User: The target is a putative quinol monooxygenase from Acidocella sp., possibly one domain of it: MAQSEQIHVFAILIAQPGKEQILRDALLAMIEPTKKEPGCISYMIHQDQKNPAAFYFFEIYKDQAATDFHMGSPYLAALVDEVGPILTAPPVIAQTKLIGGS

The starting binder is a nanobody, numbered sequentially along its chain: QVQLVESGGGLVQAGGSLRLSCAASGSISRINVMGWYRQAPGKQRELVAAINIHGVTYYADSVKGRFTISRDNAKNTVYLQMNSLKPGDTAVYYCNLKNLRGLVADDYWGQGTQVTVSS

Here is the predicted structure of the unmutated complex.
Amino acid sequence: MAQSEQIHVFAILIAQPGKEQILRDALLAMIEPTKKEPGCISYMIHQDQKNPAAFYFFEIYKDQAATDFHMGSPYLAALVDEVGPILTAPPVIAQTKLIGGS
Amino acid sequence: QVQLVESGGGLVQAGGSLRLSCAASGSISRINVMGWYRQAPGKQRELVAAINIHGVTYYADSVKGRFTISRDNAKNTVYLQMNSLKPGDTAVYYCNLKNLRGLVADDYWGQGTQVTVSS
Repeated sequence: MAQSEQIHVFAILIAQPGKEQILRDALLAMIEPTKKEPGCISYMIHQDQKNPAAFYFFEIYKDQAATDFHMGSPYLAALVDEVGPILTAPPVIAQTKLIGGS
Repeated sequence: QVQLVESGGGLVQAGGSLRLSCAASGSISRINVMGWYRQAPGKQRELVAAINIHGVTYYADSVKGRFTISRDNAKNTVYLQMNSLKPGDTAVYYCNLKNLRGLVADDYWGQGTQVTVSS
């Protein structure tokens, strides 16, 4: 598959004080169903070393259709329902194209 | 605005079946999820089942194998076939539509339909 078709998704979610473990567990549960998606190339979740409430996603999908498939999944909708009330602010999310690197 | 009209609730004996339906109209995005939540008295509302435009489903563990969600995209209508009903399934069932935009959803709710399962 051509790298120029790939969509790289970055997201940031930050838990309210005392909700860090709840958020962490909910986010990790996304990995199994997402990796089964036919167009998901990579799905990585990171925790900030200085701020354990902050979680960062780096996701790679083969094209826009695969990205839309993930964004419309019922398990993502369930996640949004579950974690929305325990975040400090709405998630930051960006769908991007790679424009350079080594 | 999205409007949701539910039907199909009622009273049924344990072990029986009911089929709920919900027709959606209005400003429905291309990336959306429809589903059913339920709320028993004194309990929090819980997700029962959900389905997207591609037919991908999600079920709560308590209903797996007994309930089936399906969707007619042309009619923007979702159905919940509820089999092998138990008294613990008694609740108000709410149709839900989420217009998804990244990790944010605009939620729309039906008025609810009562399902009562007698022993």

Where do they meet?

Advisor: Mainly on the target's helical stretch from Asp68 to Asp81, with nearby Leu13, Pro91 and Ile93. The binder uses all three CDR loops and some framework. All structures and binding effects here come from prediction, not from laboratory measurement.

User: The binder's Tyr58 rests on target Pro74, Tyr75 and Ala78, and its Leu103 on Leu76, Pro91 and Ile93. How would Y58G with L103I change engagement?

Advisor: Predicted engagement is far weaker, and no reliable pose emerges. Glycine removes a side chain and isoleucine reshapes another, but their effects cannot be separated here.

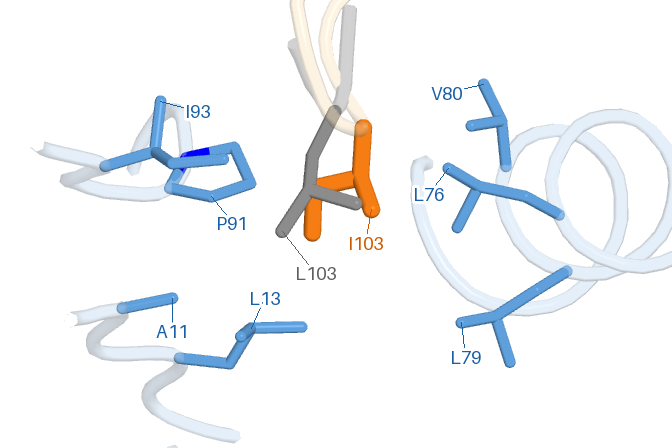
L103I near target Leu76, Pro91 and Ile93, with the old side chain gray, the new one orange and target residues blue. Here and below, any dashes link polar atoms that lie close in one sampled model; the text follows the consensus of the predictions, so the two can differ.

User: Does Y58L alone, replacing that same CDR2 tyrosine, compromise binding?

Advisor: No, it is a predicted improvement and becomes the best design so far. Leu58 keeps only the Pro74 contact, so a smaller hydrophobic side chain seems sufficient, though the contacts don't explain the gain.

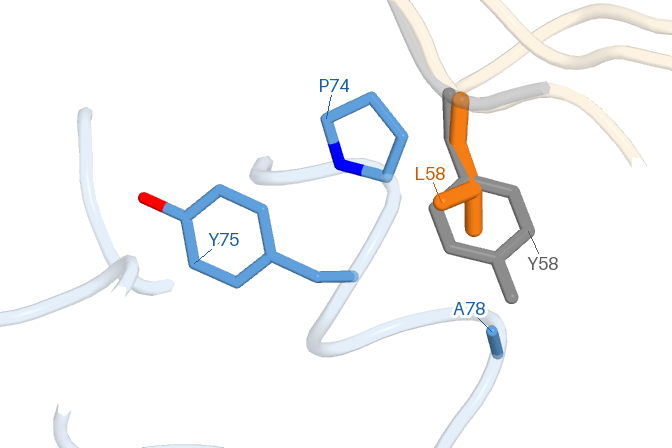
Y58L beside target Pro74, Tyr75 and Ala78.

User: Arg101 in the binder's CDR3 has no steady target contact. My colleague thinks R101Y binds more poorly. Is that true?

Advisor: No, it is predicted to bind more strongly and is carried forward. Tyr101 has no steady contact either, so any benefit is probably indirect.

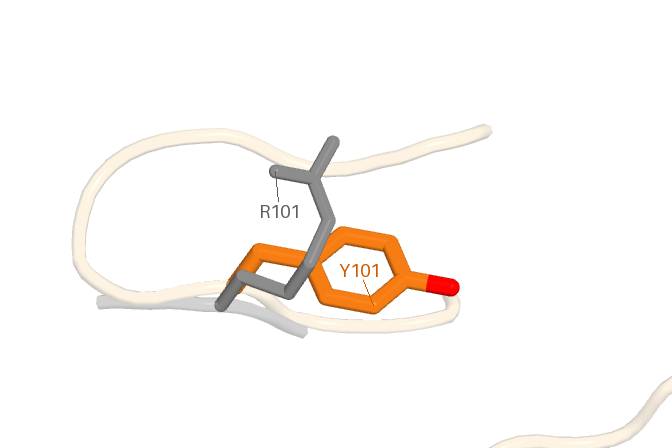
R101Y, with no target residue close enough to draw.

User: The binder's Val56 sits against target Phe69 and Pro74, while Gly102 grazes Met71, Leu76 and Ile93. What would V56I with G102S do?

Advisor: It weakens modelled engagement. Ile56 keeps the same partners and Ser102 meets Ile93. Added bulk or lost glycine flexibility could be responsible.

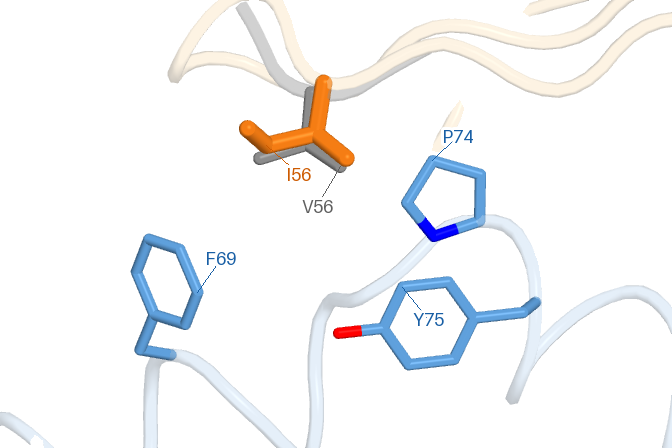
V56I beside target Phe69, Pro74 and Tyr75.

User: The binder's Leu103 now nestles among target Leu13, Leu76, Pro91 and Ile93. Does L103R compromise binding?

Advisor: Yes, severely, in the prediction. Arg103 touches Ile93 and hydrogen-bonds to its backbone but leaves the other partners, and binder Leu100 loses target Ala77. A charged group probably suits this hydrophobic pocket poorly.

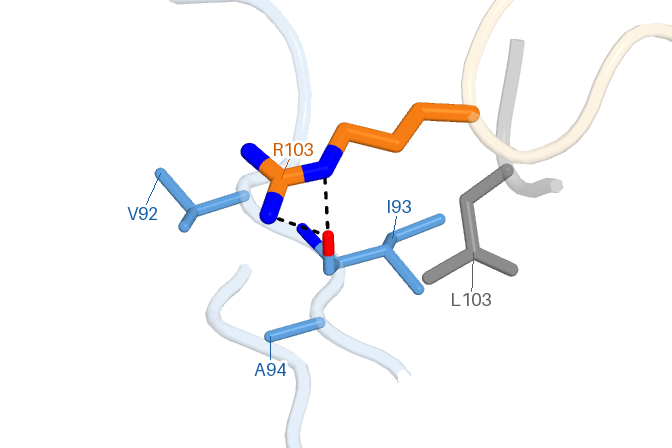
L103R near target Val92, Ile93 and Ala94, with the old binder laid onto the new pose.

User: My colleague expects poorer binding from L103W with V104W, changing that leucine and a neighbour that only brushes target Val80. Do you agree?

Advisor: Yes, predicted binding is poorer. Trp103 keeps leucine's partners and adds target Leu27, Phe57, Leu79 and Val80, while Trp104 still only brushes Val80. Binder Lys98 loses target Ala77, so the combined bulk may disturb the loop's seating.

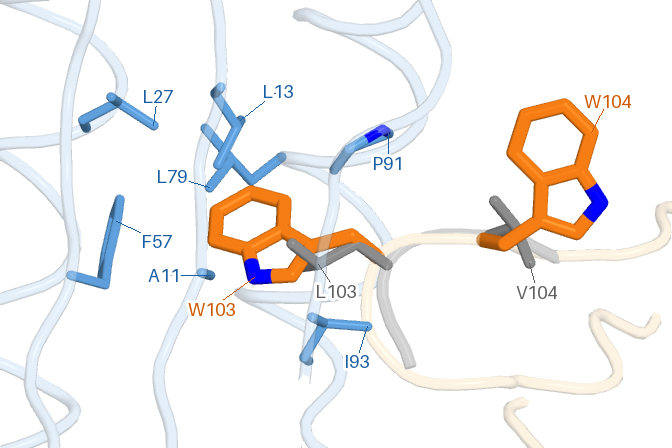
L103W and V104W near target Leu13, Leu27, Phe57, Leu79, Pro91 and Ile93.

User: Ile51 in the binder's CDR2 just reaches target Pro74. How would I51F affect engagement?

Advisor: Computed engagement weakens. Phe51 has no steady target contact, and the ring may instead upset the nanobody's own packing.

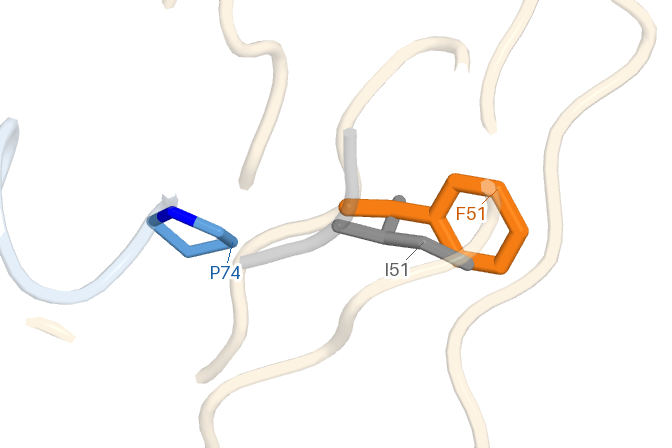
I51F near target Pro74.

User: Ile31 in the binder's CDR1 lies against target Asp68 and Met71. Is I31V a setback?

Advisor: Yes, a predicted one. Val31 keeps Met71 but loses Asp68, suggesting that isoleucine's extra reach matters.

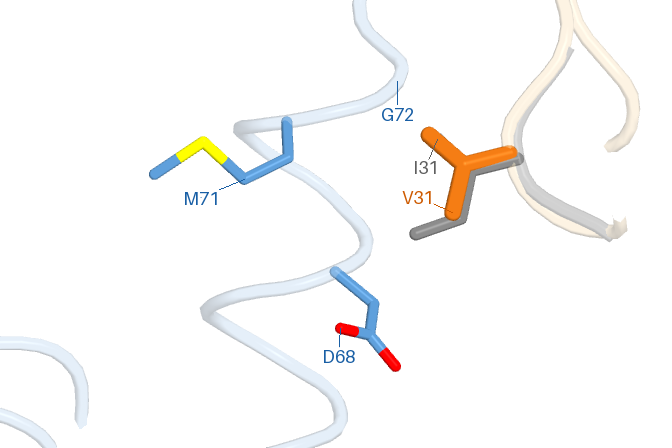
I31V beside target Asp68, Met71 and Gly72.

User: The binder's Val33 sits on target Pro74 and Ala77. Is my colleague right that V33I binds more poorly?

Advisor: Yes, according to the model. Ile33 only skims the target from Gly72 to Pro74 and at Ala77. Binder Val56 gains Tyr75, but Tyr37 loses its hydrogen bond to target Asp81, and Lys98 and Leu100 lose Ala77. The extra carbon seems to shift a snug interface.

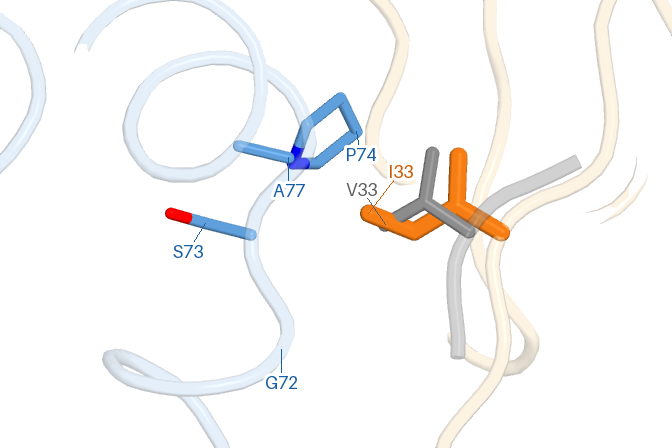
V33I beside target Gly72, Ser73, Pro74 and Ala77.

User: The binder's Ser29 makes no steady contact, and its Asp107 lies close to target Asp81. How would S29G with D107N change things?

Advisor: It strengthens predicted engagement, giving a new best design so far. Gly29 has no steady contact, and Asn107 lightly touches Asp81. Relief of repulsion between the aspartates is plausible, although neither mutation is tested alone.

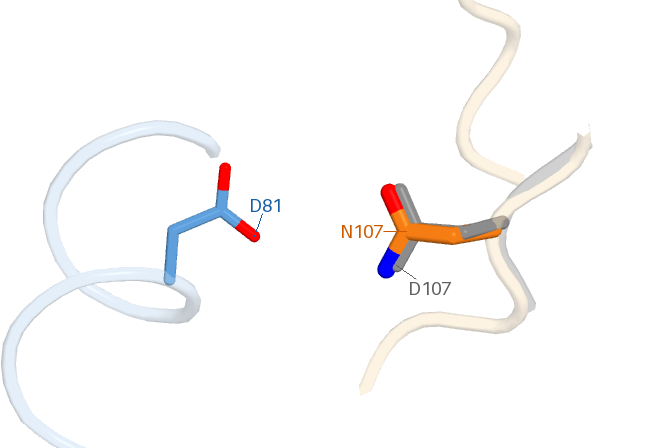
D107N beside target Asp81.

User: Does V33S, at the valine on target Pro74 and Ala77, compromise binding?

Advisor: Yes, the predicted loss is large. Ser33 only grazes Pro74, and binder Ile31 loses target Met71. Since isoleucine also falls short, this spot seems to need valine's size as well as its hydrophobicity.

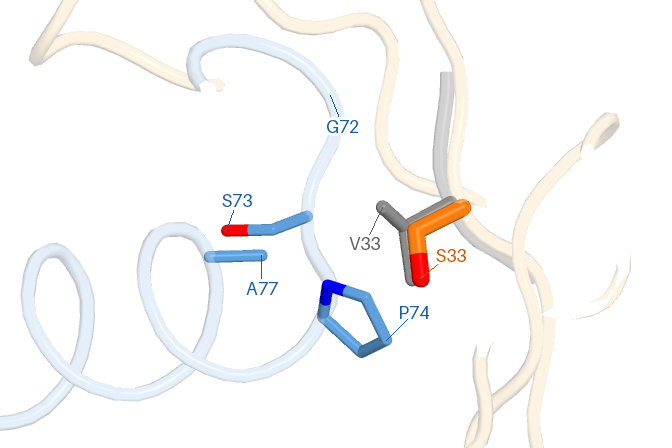
V33S beside target Gly72, Ser73, Pro74 and Ala77.

User: The binder's Asn52 hydrogen-bonds to the backbone of target Gly72 and touches Pro74. My colleague suspects N52L binds more poorly. Your opinion?

Advisor: It is predicted to bind far more poorly, with no dependable pose. Leucine cannot make that hydrogen bond, which probably helps position CDR2.

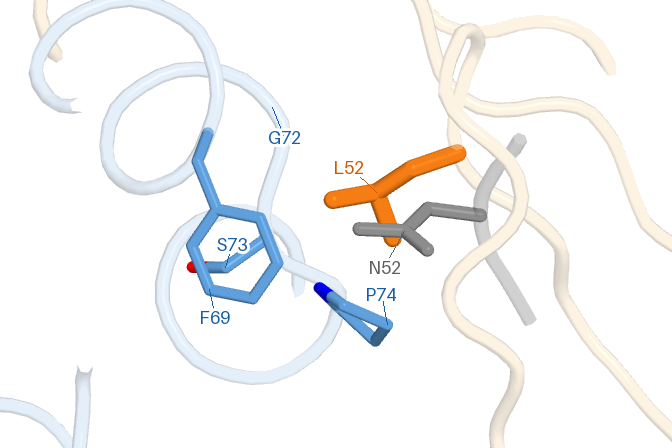
N52L beside target Phe69, Gly72, Ser73 and Pro74.

User: The binder's Val104 makes glancing contact with target Val80 and Pro91. How would V104R change engagement?

Advisor: Predicted engagement is about the same, so valine stays. Arg104 lies against target Pro90, and this edge position probably leaves its charge exposed to water.

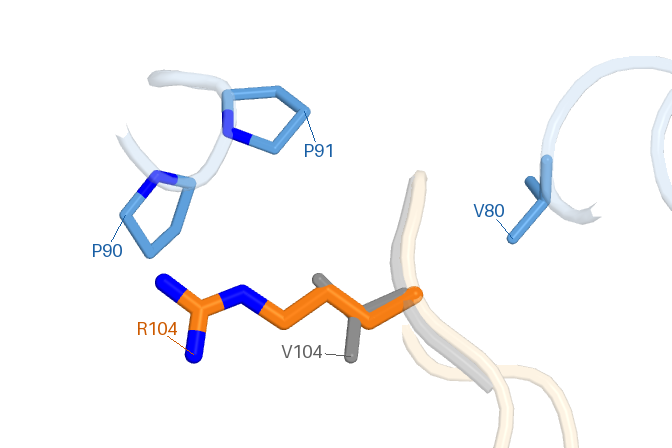
V104R near target Val80, Pro90 and Pro91.

User: The binder's Lys98 touches target Ala77 and forms a salt bridge with Asp81. Does K98I hurt binding?

Advisor: Yes, greatly, in the model, which finds no trustworthy pose. Isoleucine cannot pair with Asp81, so an anchor is probably lost.

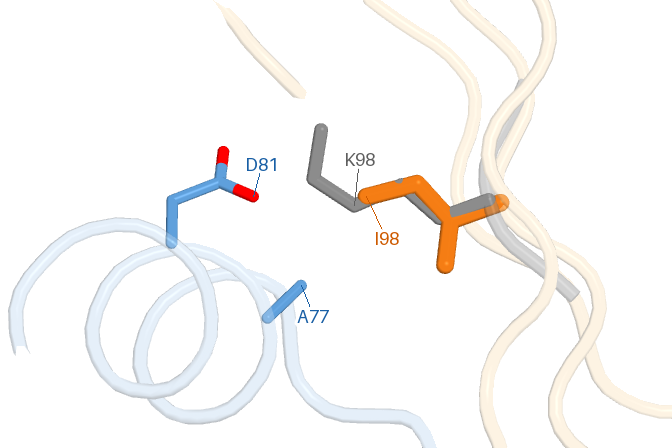
K98I near target Ala77 and Asp81, with the variant laid onto the earlier design's pose.

User: Back at Leu103, in the pocket of target Leu13, Leu76, Pro91 and Ile93, my colleague expects L103T to bind more poorly. Does it?

Advisor: Yes, predicted binding is much poorer. Thr103 touches Pro91, Val92 and Ile93 but misses both leucines, and binder Ile31 loses target Met71. Threonine looks too short and polar to fill the pocket.

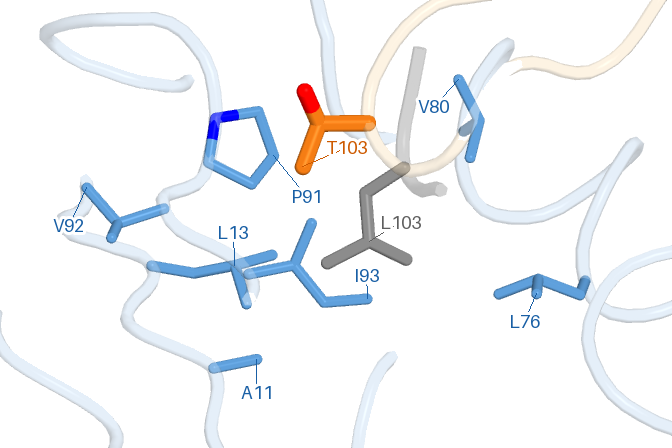
L103T among target Leu13, Leu76, Pro91, Val92 and Ile93.

User: How would L103I on its own change engagement at that pocket?

Advisor: It weakens predicted engagement, though less than threonine does. Ile103 keeps Leu13, Leu76 and Pro91 but loses Ile93, so branching shape appears to matter. The milder loss hints that Y58G contributed to the first variant's result, though the backgrounds differ.

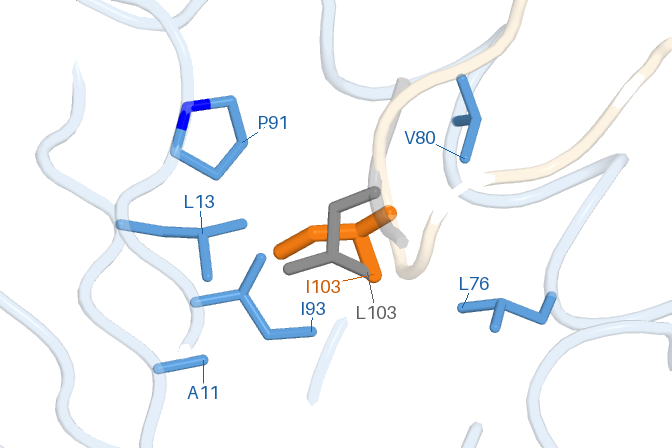
L103I among target Leu13, Leu76, Pro91 and Ile93.

User: The binder's Thr57 brushes target Pro74, and Lys98 holds Ala77 and Asp81. Does T57N with K98R compromise binding?

Advisor: Yes, as modelled. Asn57 still brushes Pro74, and Arg98 keeps the salt bridge but loses Ala77, as do binder Val33 and Leu100. Ile31 loses target Met71, while Val56 gains Tyr75 and Leu103 gains Val80. The binder seems to shift, and either mutation could be the cause.

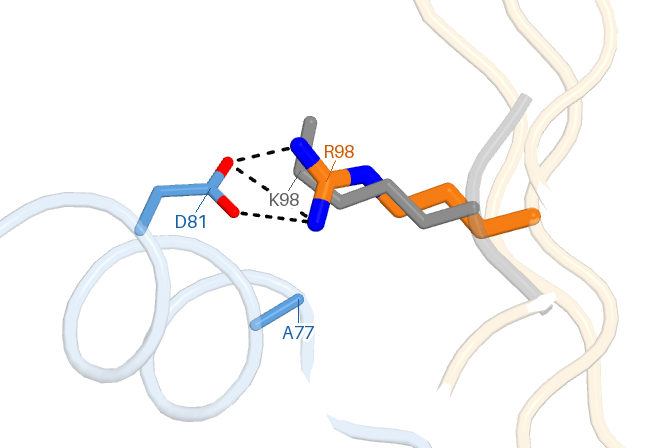
K98R beside target Ala77 and Asp81.

User: The binder's Val33 and Val56 share target Pro74, also touching Ala77 and Phe69 respectively. Is my colleague right that V33A with V56F binds more poorly?

Advisor: Yes, the predicted drop is large, and no convincing pose remains. Alanine may leave a gap and phenylalanine may crowd the surface, but neither effect is isolated.

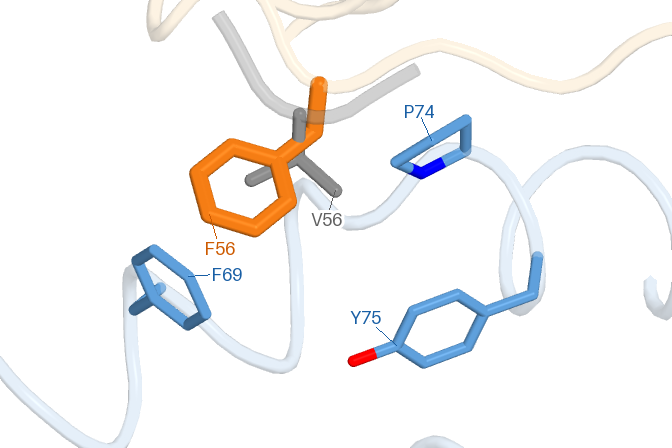
V56F near target Phe69, Pro74 and Tyr75.

User: Which design comes out best overall?

Advisor: The one carrying S29G, Y58L, R101Y and D107N, with a confidently modelled interface and far better predicted binding than the start: QVQLVESGGGLVQAGGSLRLSCAASGSIGRINVMGWYRQAPGKQRELVAAINIHGVTLYADSVKGRFTISRDNAKNTVYLQMNSLKPGDTAVYYCNLKNLYGLVADNYWGQGTQVTVSS

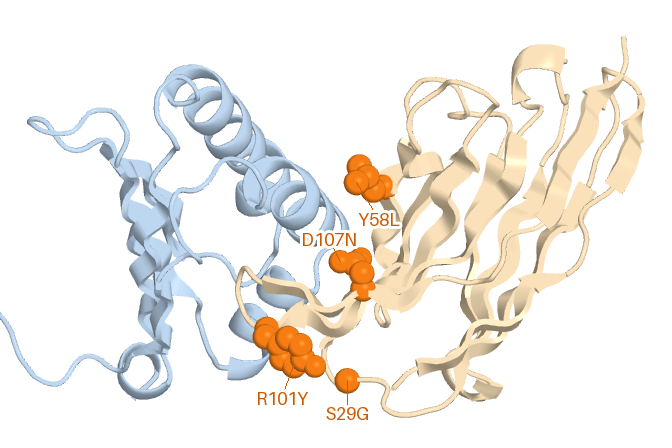
The whole final complex, target pale blue and binder pale orange, with side chains that differ from the start as orange spheres.

User: What does this target want from a binder?

Advisor: The predictions favor closely fitted hydrophobic side chains: Leu103 in the target's Leu13, Leu76, Pro91 and Ile93 pocket, Val33 and Leu58 on Pro74, and Ile31 reaching Asp68 and Met71. The binder's His54 and Val56 cover target Phe69, and Leu100 covers Gly72 and Ala77.

They also favor polar anchors: Asn52 bonding to the target's Gly72 backbone, and Lys98 and Tyr37 holding Asp81, probably helped by a neutral residue at 107. Binder position 104 tolerates a charge.

They disfavor resizing Val33, shortening Ile31, enlarging Ile51, putting polar or differently shaped side chains at 103, and replacing Asn52 or Lys98 with hydrophobic residues. At this site, fit appears to matter more than added contact.